Researcher: The surface in question lies on Putative N-acetyltransferase YvbK from Planctomycetota, possibly just one domain of it. A 64-residue minibinder covers a patch of strands, loops and a short helical stretch.

Target: MTITTLMQYTIKLISHTQAPLDLLLEADPSVEKINAYLPHSHCYAAITSINQICGLYVLTPHSSNTIELMNLAVYPDHQKQGIGTTLLKHAIQTARSRHYHTLTLGTGIFGYQLPFYQSLGFTPTYSIPNYFLNHYSKIIYESGKQHHHMTCLSYSLE

Starting binder: MSEEDRETIRQYKQAIRYIKREMRKAPKGSSDWRFRKKELKKVKKYFKKFLEEQGIDVDPYADA

Computed backbone of the complex, before any changes:
């Protein structure tokens, strides 16, 4: 059968204590960083009709006007079905409905490439060299380059 | 120093300039201003650490 069955899910606010650690680690391999931001964050999960979390995102306020997407993850079995894109679009709308002016994120960690974020309206602002060496206990490589930098992106919410 | 080191220095200086510009846009003492001040302190700390580890004698806080 060539018809793709779309997994039905609803995106819901969850308590940070309900966010699965194994899913958070898919995007951010540092328990220490997750524990630092998660309690101060708004967590949303994609939840299937059988009450299974298949993906999540984490928004952490930095100021009255700036909020950051700290984590965006989809379980491997559910990837490549558009769930990550839907979660990111939901995060943009959540940040807007919560009256923030700017949604930021750092890329160079996992899953999604710079053109993906740019296609949704994010623009690069600056990079932090050696960010992953300073924040993670193991070296992370992307696209075969030796640089371990994080590119910071922003989205103007108005 | 290596060309890679020169590019890394350039990237730190660019980040510091960006954060300073954003900080100046916000009213002094506001939550936006305080967020950017913390961000700036962190990036300058990383820059200083990089310079020390590479043995490079450049003032990480000089930009004038």

How do they meet?

Modeller: The binder's first helix lies along target T125 to P129. Its second runs from target H62 to T66, past Y126, to N134 and H135. All structures and outcomes here are predictions, so experiments might show different effects on binding.

Researcher: What happens with A15S in the binder's first helix, and Y46R and F50M in its second?

Modeller: The modelled interaction is essentially unchanged, so the starting binder remains the working design. S15 stays against target Y126 and adds a hydrogen bond to the S127 backbone. R46 trades the tyrosine's contacts with target I128, N134 and H135 for Y131, and M50 loses a faint touch on N130. Gains and losses may cancel.

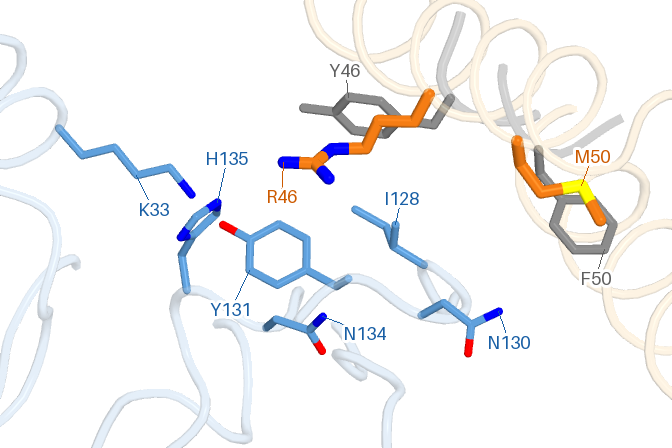
Y46R and F50M near target I128, N130, Y131, N134 and H135, with old side chains gray, new ones orange and target residues blue. Throughout, dashed lines are the polar contacts of just the one model drawn; the discussion ignores those that don't recur across predictions.

Researcher: And Y12V, I19V and S31N?

Modeller: This variant underperforms badly in silico, and has no reliable placement. Binder Y12 lay against target P129 and hydrogen-bonded to its backbone, I19 met Y126, and S31 bonded to S64. Valine may be too short to replace the ring at 12, but the substitutions can't be separated.

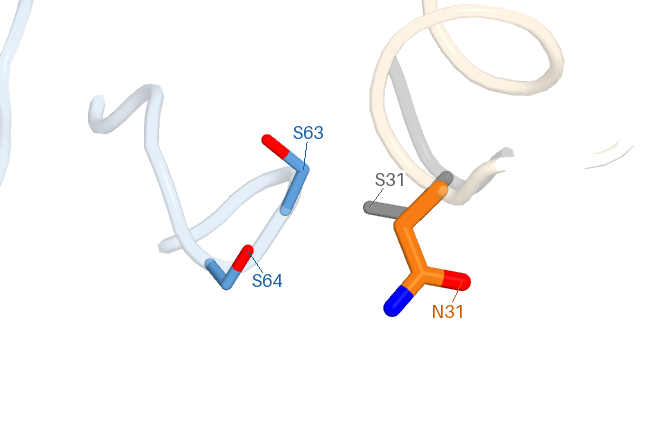
S31N beside target S63 and S64.

Researcher: What about T8N, Q11T and I19V in the first helix, with F50Y in the second?

Modeller: The modelled interaction gets stronger, and this becomes the working design. T11 keeps the glutamine's contact with target P129 and adds S127, perhaps because a short, branched side chain fits snugly there. N8 still meets target P129, V19 still meets Y126, and Y50 only grazes N130. No substitution can take sole credit, but valine at 19 is evidently acceptable.

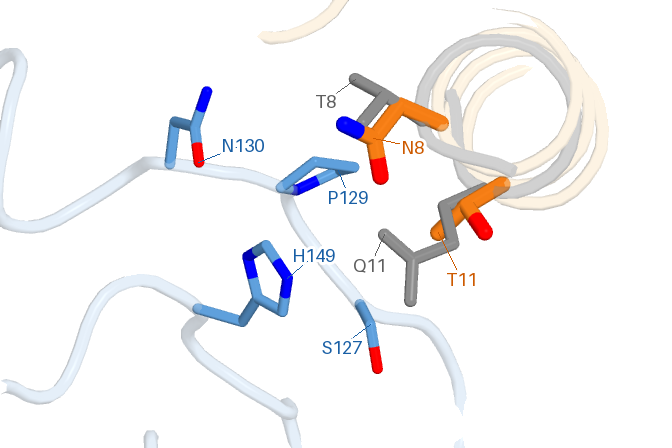
Q11T and T8N near target S127, P129, N130 and H149.

Researcher: How do D32N, F35Y, E39V and Y46Q fare, all in the second helix?

Modeller: They underperform in silico, and the binder moves elsewhere. D32 had hydrogen-bonded to target S63 and N65, and E39 to Y126, while the rings at 35 and 46 covered opposite ends of the patch. Now Y35 meets target E26, Y75 and P76, V39 meets L25 and E26, and Q46 bonds to target S30. Changing these anchors together probably undoes the original fit.

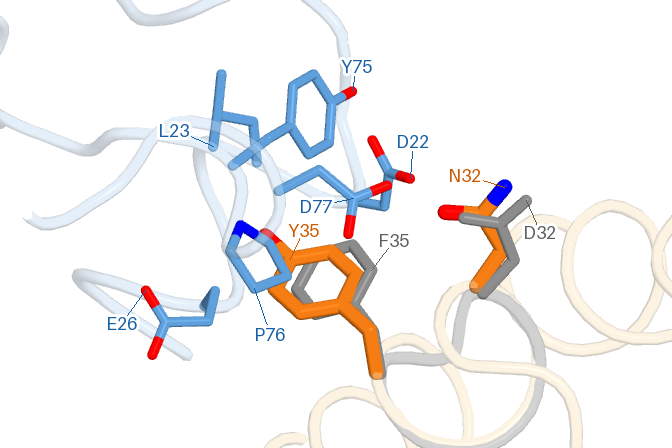
F35Y and D32N near target E26, Y75, P76 and D77, with the old binder laid onto the new pose.

Researcher: Suppose the variant carries A15I, Y18F, F35Y and E53D.

Modeller: Its modelled interaction is weaker. I15 reaches target I128 as well as Y126, but F18 loses T125, and binder T11, V19 and V43 lose their strand contacts. Y35 keeps target H62 and T66, and position 53 stays marginal. Extra bulk at 15 may prop the helix away from the strand.

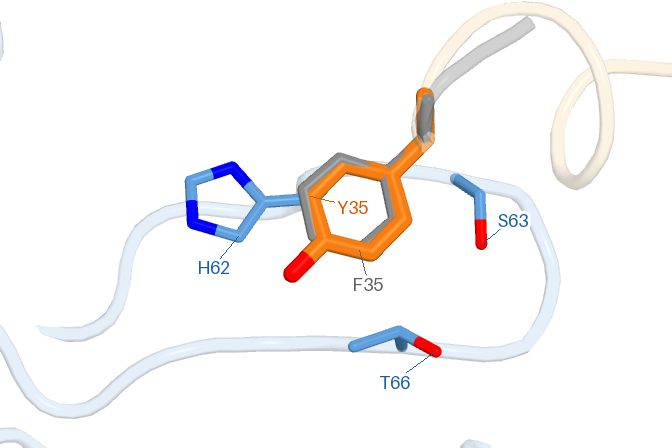
F35Y beside target H62, S63 and T66.

Researcher: And F35Y with E39K and Y50V?

Modeller: That combination underperforms the working design in silico. Y35 has the same partners as phenylalanine. K39 still hydrogen-bonds to target Y126 but no longer nestles against it, and V50 loses the slight touch on N130. Reversing the charge at 39 or adding a hydroxyl at 35 could be costly, though the contacts don't settle it.

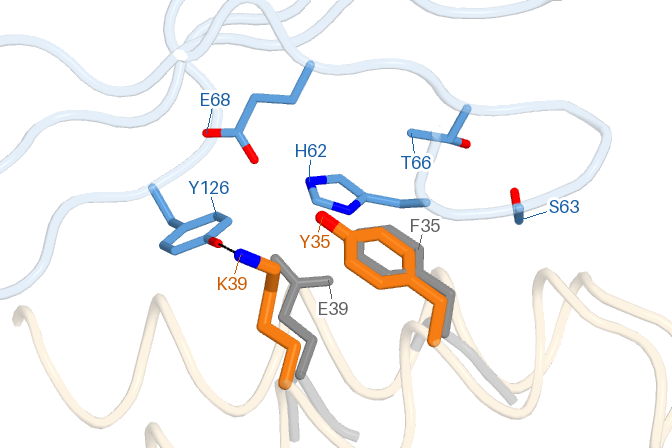
F35Y and E39K near target H62, S63, T66, E68 and Y126.

Researcher: What comes of Y12F, A15G, V19Q and K49E?

Modeller: The variant performs about equally in silico, and the working design stays. F12 loses the backbone hydrogen bond but still covers target I128 and P129, suggesting that the ring matters more than the hydroxyl. G15 hardly reaches target Y126, and position 49 remains peripheral. Binder E39 lets go of Y126 while Q19 bonds to it, which may compensate.

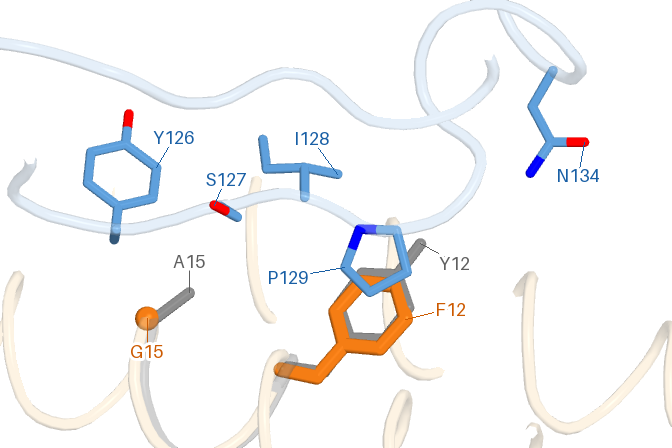
Y12F and A15G near target Y126, S127, I128, P129 and N134.

Researcher: How about N8D, V19G and F35R?

Modeller: The modelled interaction gets much weaker, with no dependable pose to inspect. Glycine removes the side chain that met target Y126 and tends to loosen helices. Charges also replace neutral residues facing target P129 and the H62 and T66 pair. Any of these could contribute.

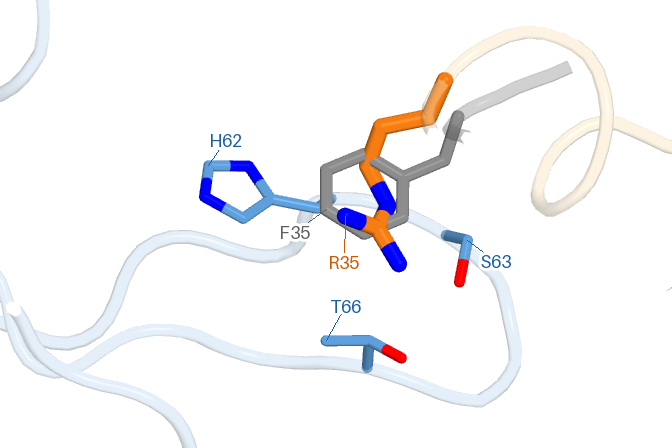
F35R beside target H62, S63 and T66.

Researcher: Take N8T, Y12H, S31Y and K49N.

Modeller: In silico, this variant falls far behind. T8 and H12 meet target P129, but histidine lacks the tyrosine's backbone bond and I128 contact. Y31 rests against target S63 and S64 without serine's hydrogen bonds, and N49 makes no lasting contact. A smaller, more polar ring at 12 and bulk at 31 are plausible causes, despite new contacts from binder D32 and V43.

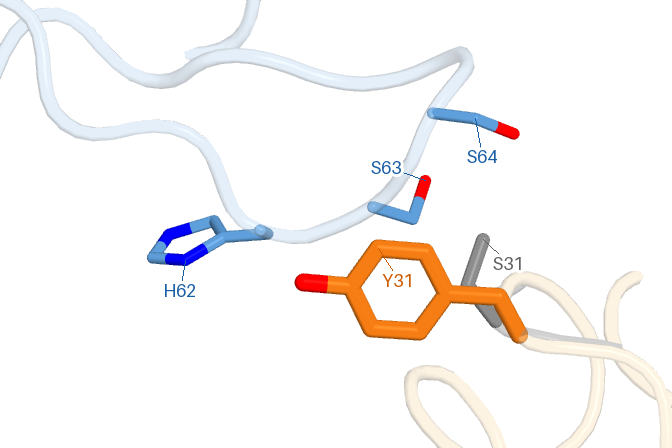
S31Y beside target H62, S63 and S64.

Researcher: And Y12F, Y18F, V19I and S31D?

Modeller: The modelled interaction holds about level, and nothing is carried forward. D31 preserves serine's hydrogen bonds to target S64, as a short polar side chain can. F18 keeps target T125 and Y126, I19 keeps Y126, and F12 keeps only P129. The hydroxyls at 12 and 18 appear dispensable here.

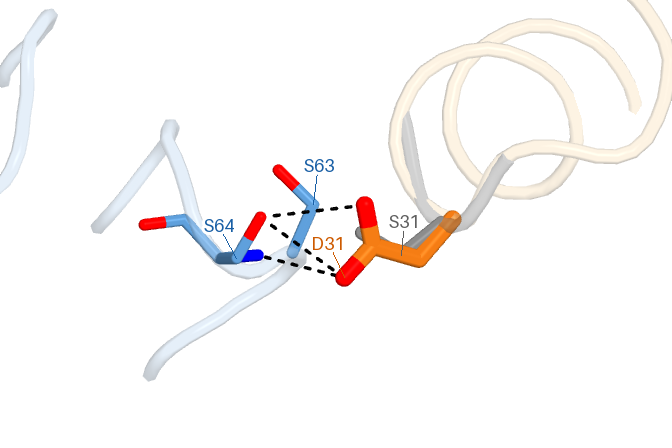
S31D beside target S63 and S64.

Researcher: What do Y18M, V19L, F35L and E53Y do?

Modeller: They weaken the modelled interaction sharply. M18 and L19 keep their strand partners, L35 adds target S63, and Y53 loses a faint touch on N134. Binder E39, though unchanged, loses its hold on target Y126. Flat rings may fit better at 18 and 35 than aliphatic chains, but the contacts alone don't explain so large a drop.

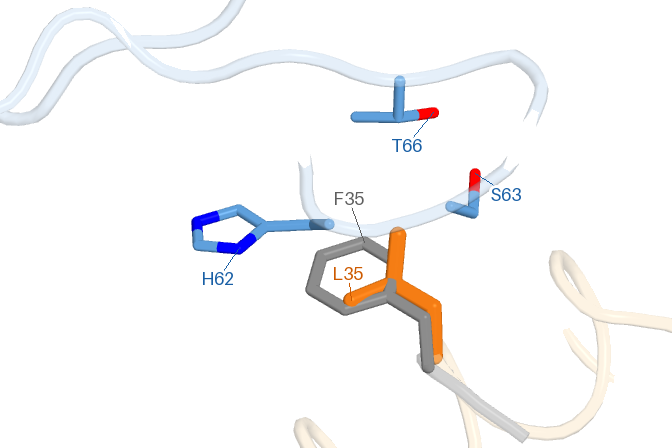
F35L beside target H62, S63 and T66.

Researcher: What about Y12M, A15W, V19I and Y46E?

Modeller: The variant underperforms by a wide margin in silico. W15 spans target Y126 and I128, but M12 retains only P129, and I19 loses Y126. E46 merely brushes target H135, where tyrosine also covered I128 and Y131. Tryptophan probably crowds a close approach, while glutamate offers little to that largely nonpolar surface.

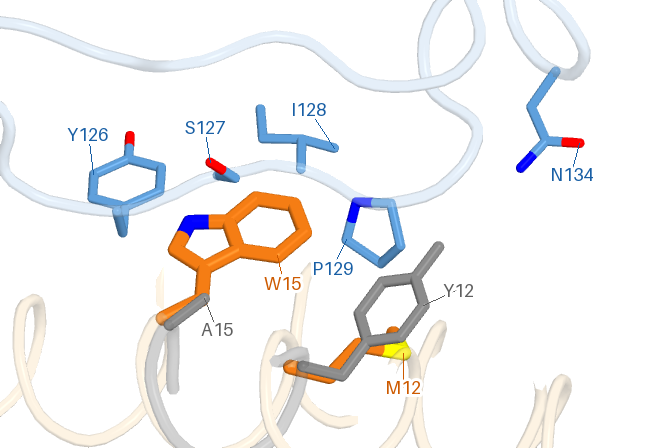
A15W and Y12M near target Y126, S127, I128, P129 and N134.

Researcher: And A15P, D32H and E39L?

Modeller: Here the modelled interaction is far weaker, and the binder relocates. P15 and L39 leave target Y126 for the region around target L25, while H32 swaps S63 and N65 for Y75 and D77. Proline can distort a helix, and both carboxylates that bonded to the original site are gone, which may explain the move.

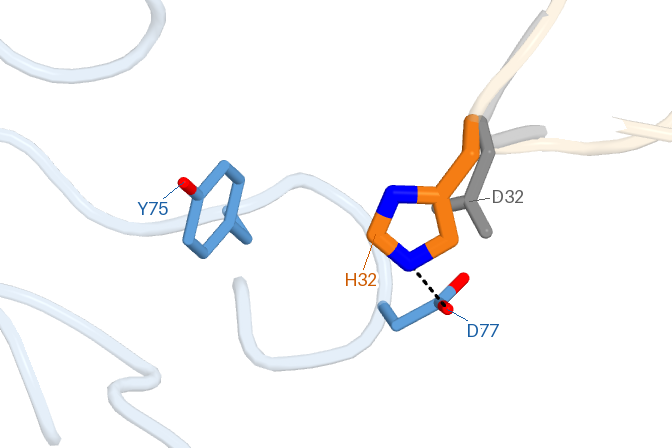
D32H near target Y75 and D77, with the old binder laid onto the new pose.

Researcher: How does the binder respond to Q14D in the first helix, K42A in the second and D57N in a loop?

Modeller: It outperforms the working design in silico and takes its place. None of these positions makes lasting contact with the target, before or after. Elsewhere, binder V43 gains target Y126 and K49 gains H135. The effect seems indirect, perhaps through charge or how the helices settle, and no substitution is isolated.

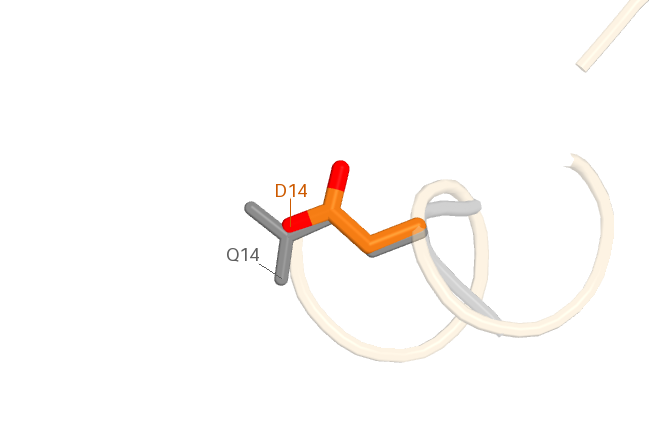
Q14D, with no target residue close enough to be drawn.

Researcher: What happens with N8I, F35L, E39L and K49Q?

Modeller: A much weaker modelled interaction results, and the pose shifts. I8 and L35 keep their old partners. L39 touches target Y126 but cannot hydrogen-bond to it, and Q49 loses N134 and H135. Binder V19 and V43 also lose Y126, so the center of the interface appears to loosen.

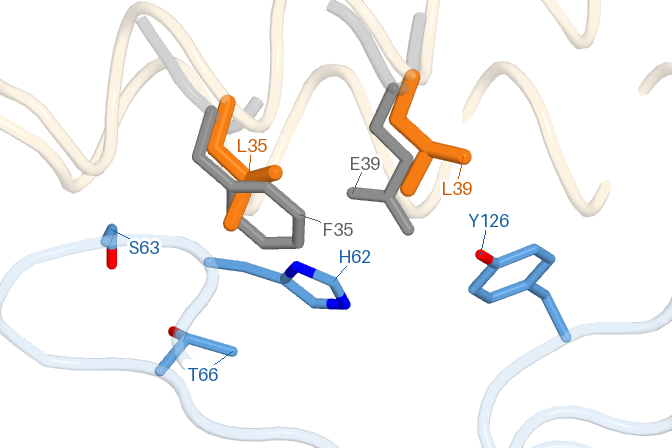
F35L and E39L near target H62, S63, T66 and Y126.

Researcher: And N8Q, V19M and E39D?

Modeller: This variant underperforms heavily in silico. Q8 adds a hydrogen bond to target N130 and M19 keeps Y126, but D39 scarcely reaches that tyrosine. Binder Y12, V43 and K49 lose contacts too. Aspartate preserves the charge with a shorter side chain, so reach may matter at 39.

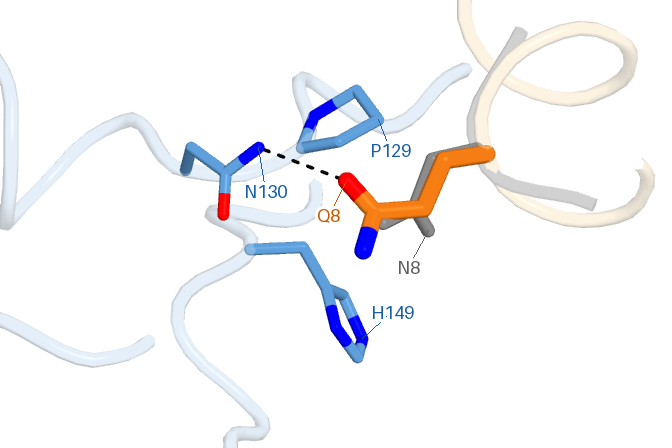
N8Q near target P129, N130 and H149.

Researcher: Which design is best overall?

Modeller: The one combining T8N, Q11T, I19V and F50Y with Q14D, K42A and D57N. It far outperforms the start in silico, with a confidently predicted interface.

Final binder: MSEEDRENIRTYKDAIRYVKREMRKAPKGSSDWRFRKKELKAVKKYFKKYLEEQGINVDPYADA

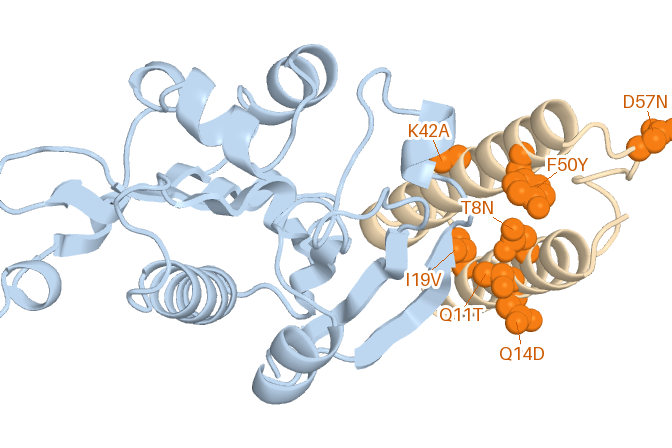
The whole final complex, with the target pale blue, the binder pale orange and side chains that differ from the start as orange spheres.

Researcher: What does this target want from a binder?

Modeller: The predictions favor surrounding target Y126 with a small residue at binder position 15, an aromatic at 18, compact hydrophobics at 19 and 43, and glutamate at 39. Glutamine at 19 is tolerated in one combination. Around target P129, they favor N8, T11 and tyrosine or phenylalanine at 12.

Across target H62 to T66, they favor serine or aspartate at 31, D32 for hydrogen bonding, and F35 for its plain ring. At the other end, Y46 covers target I128, Y131 and H135, supported by K49, though a variant with arginine at 46 holds level.

The changes to avoid are bulk or proline at 15, loss of the six-membered ring at 12, and replacement of D32, F35 or E39. These preferences are inferences, since every variant changes several residues at once.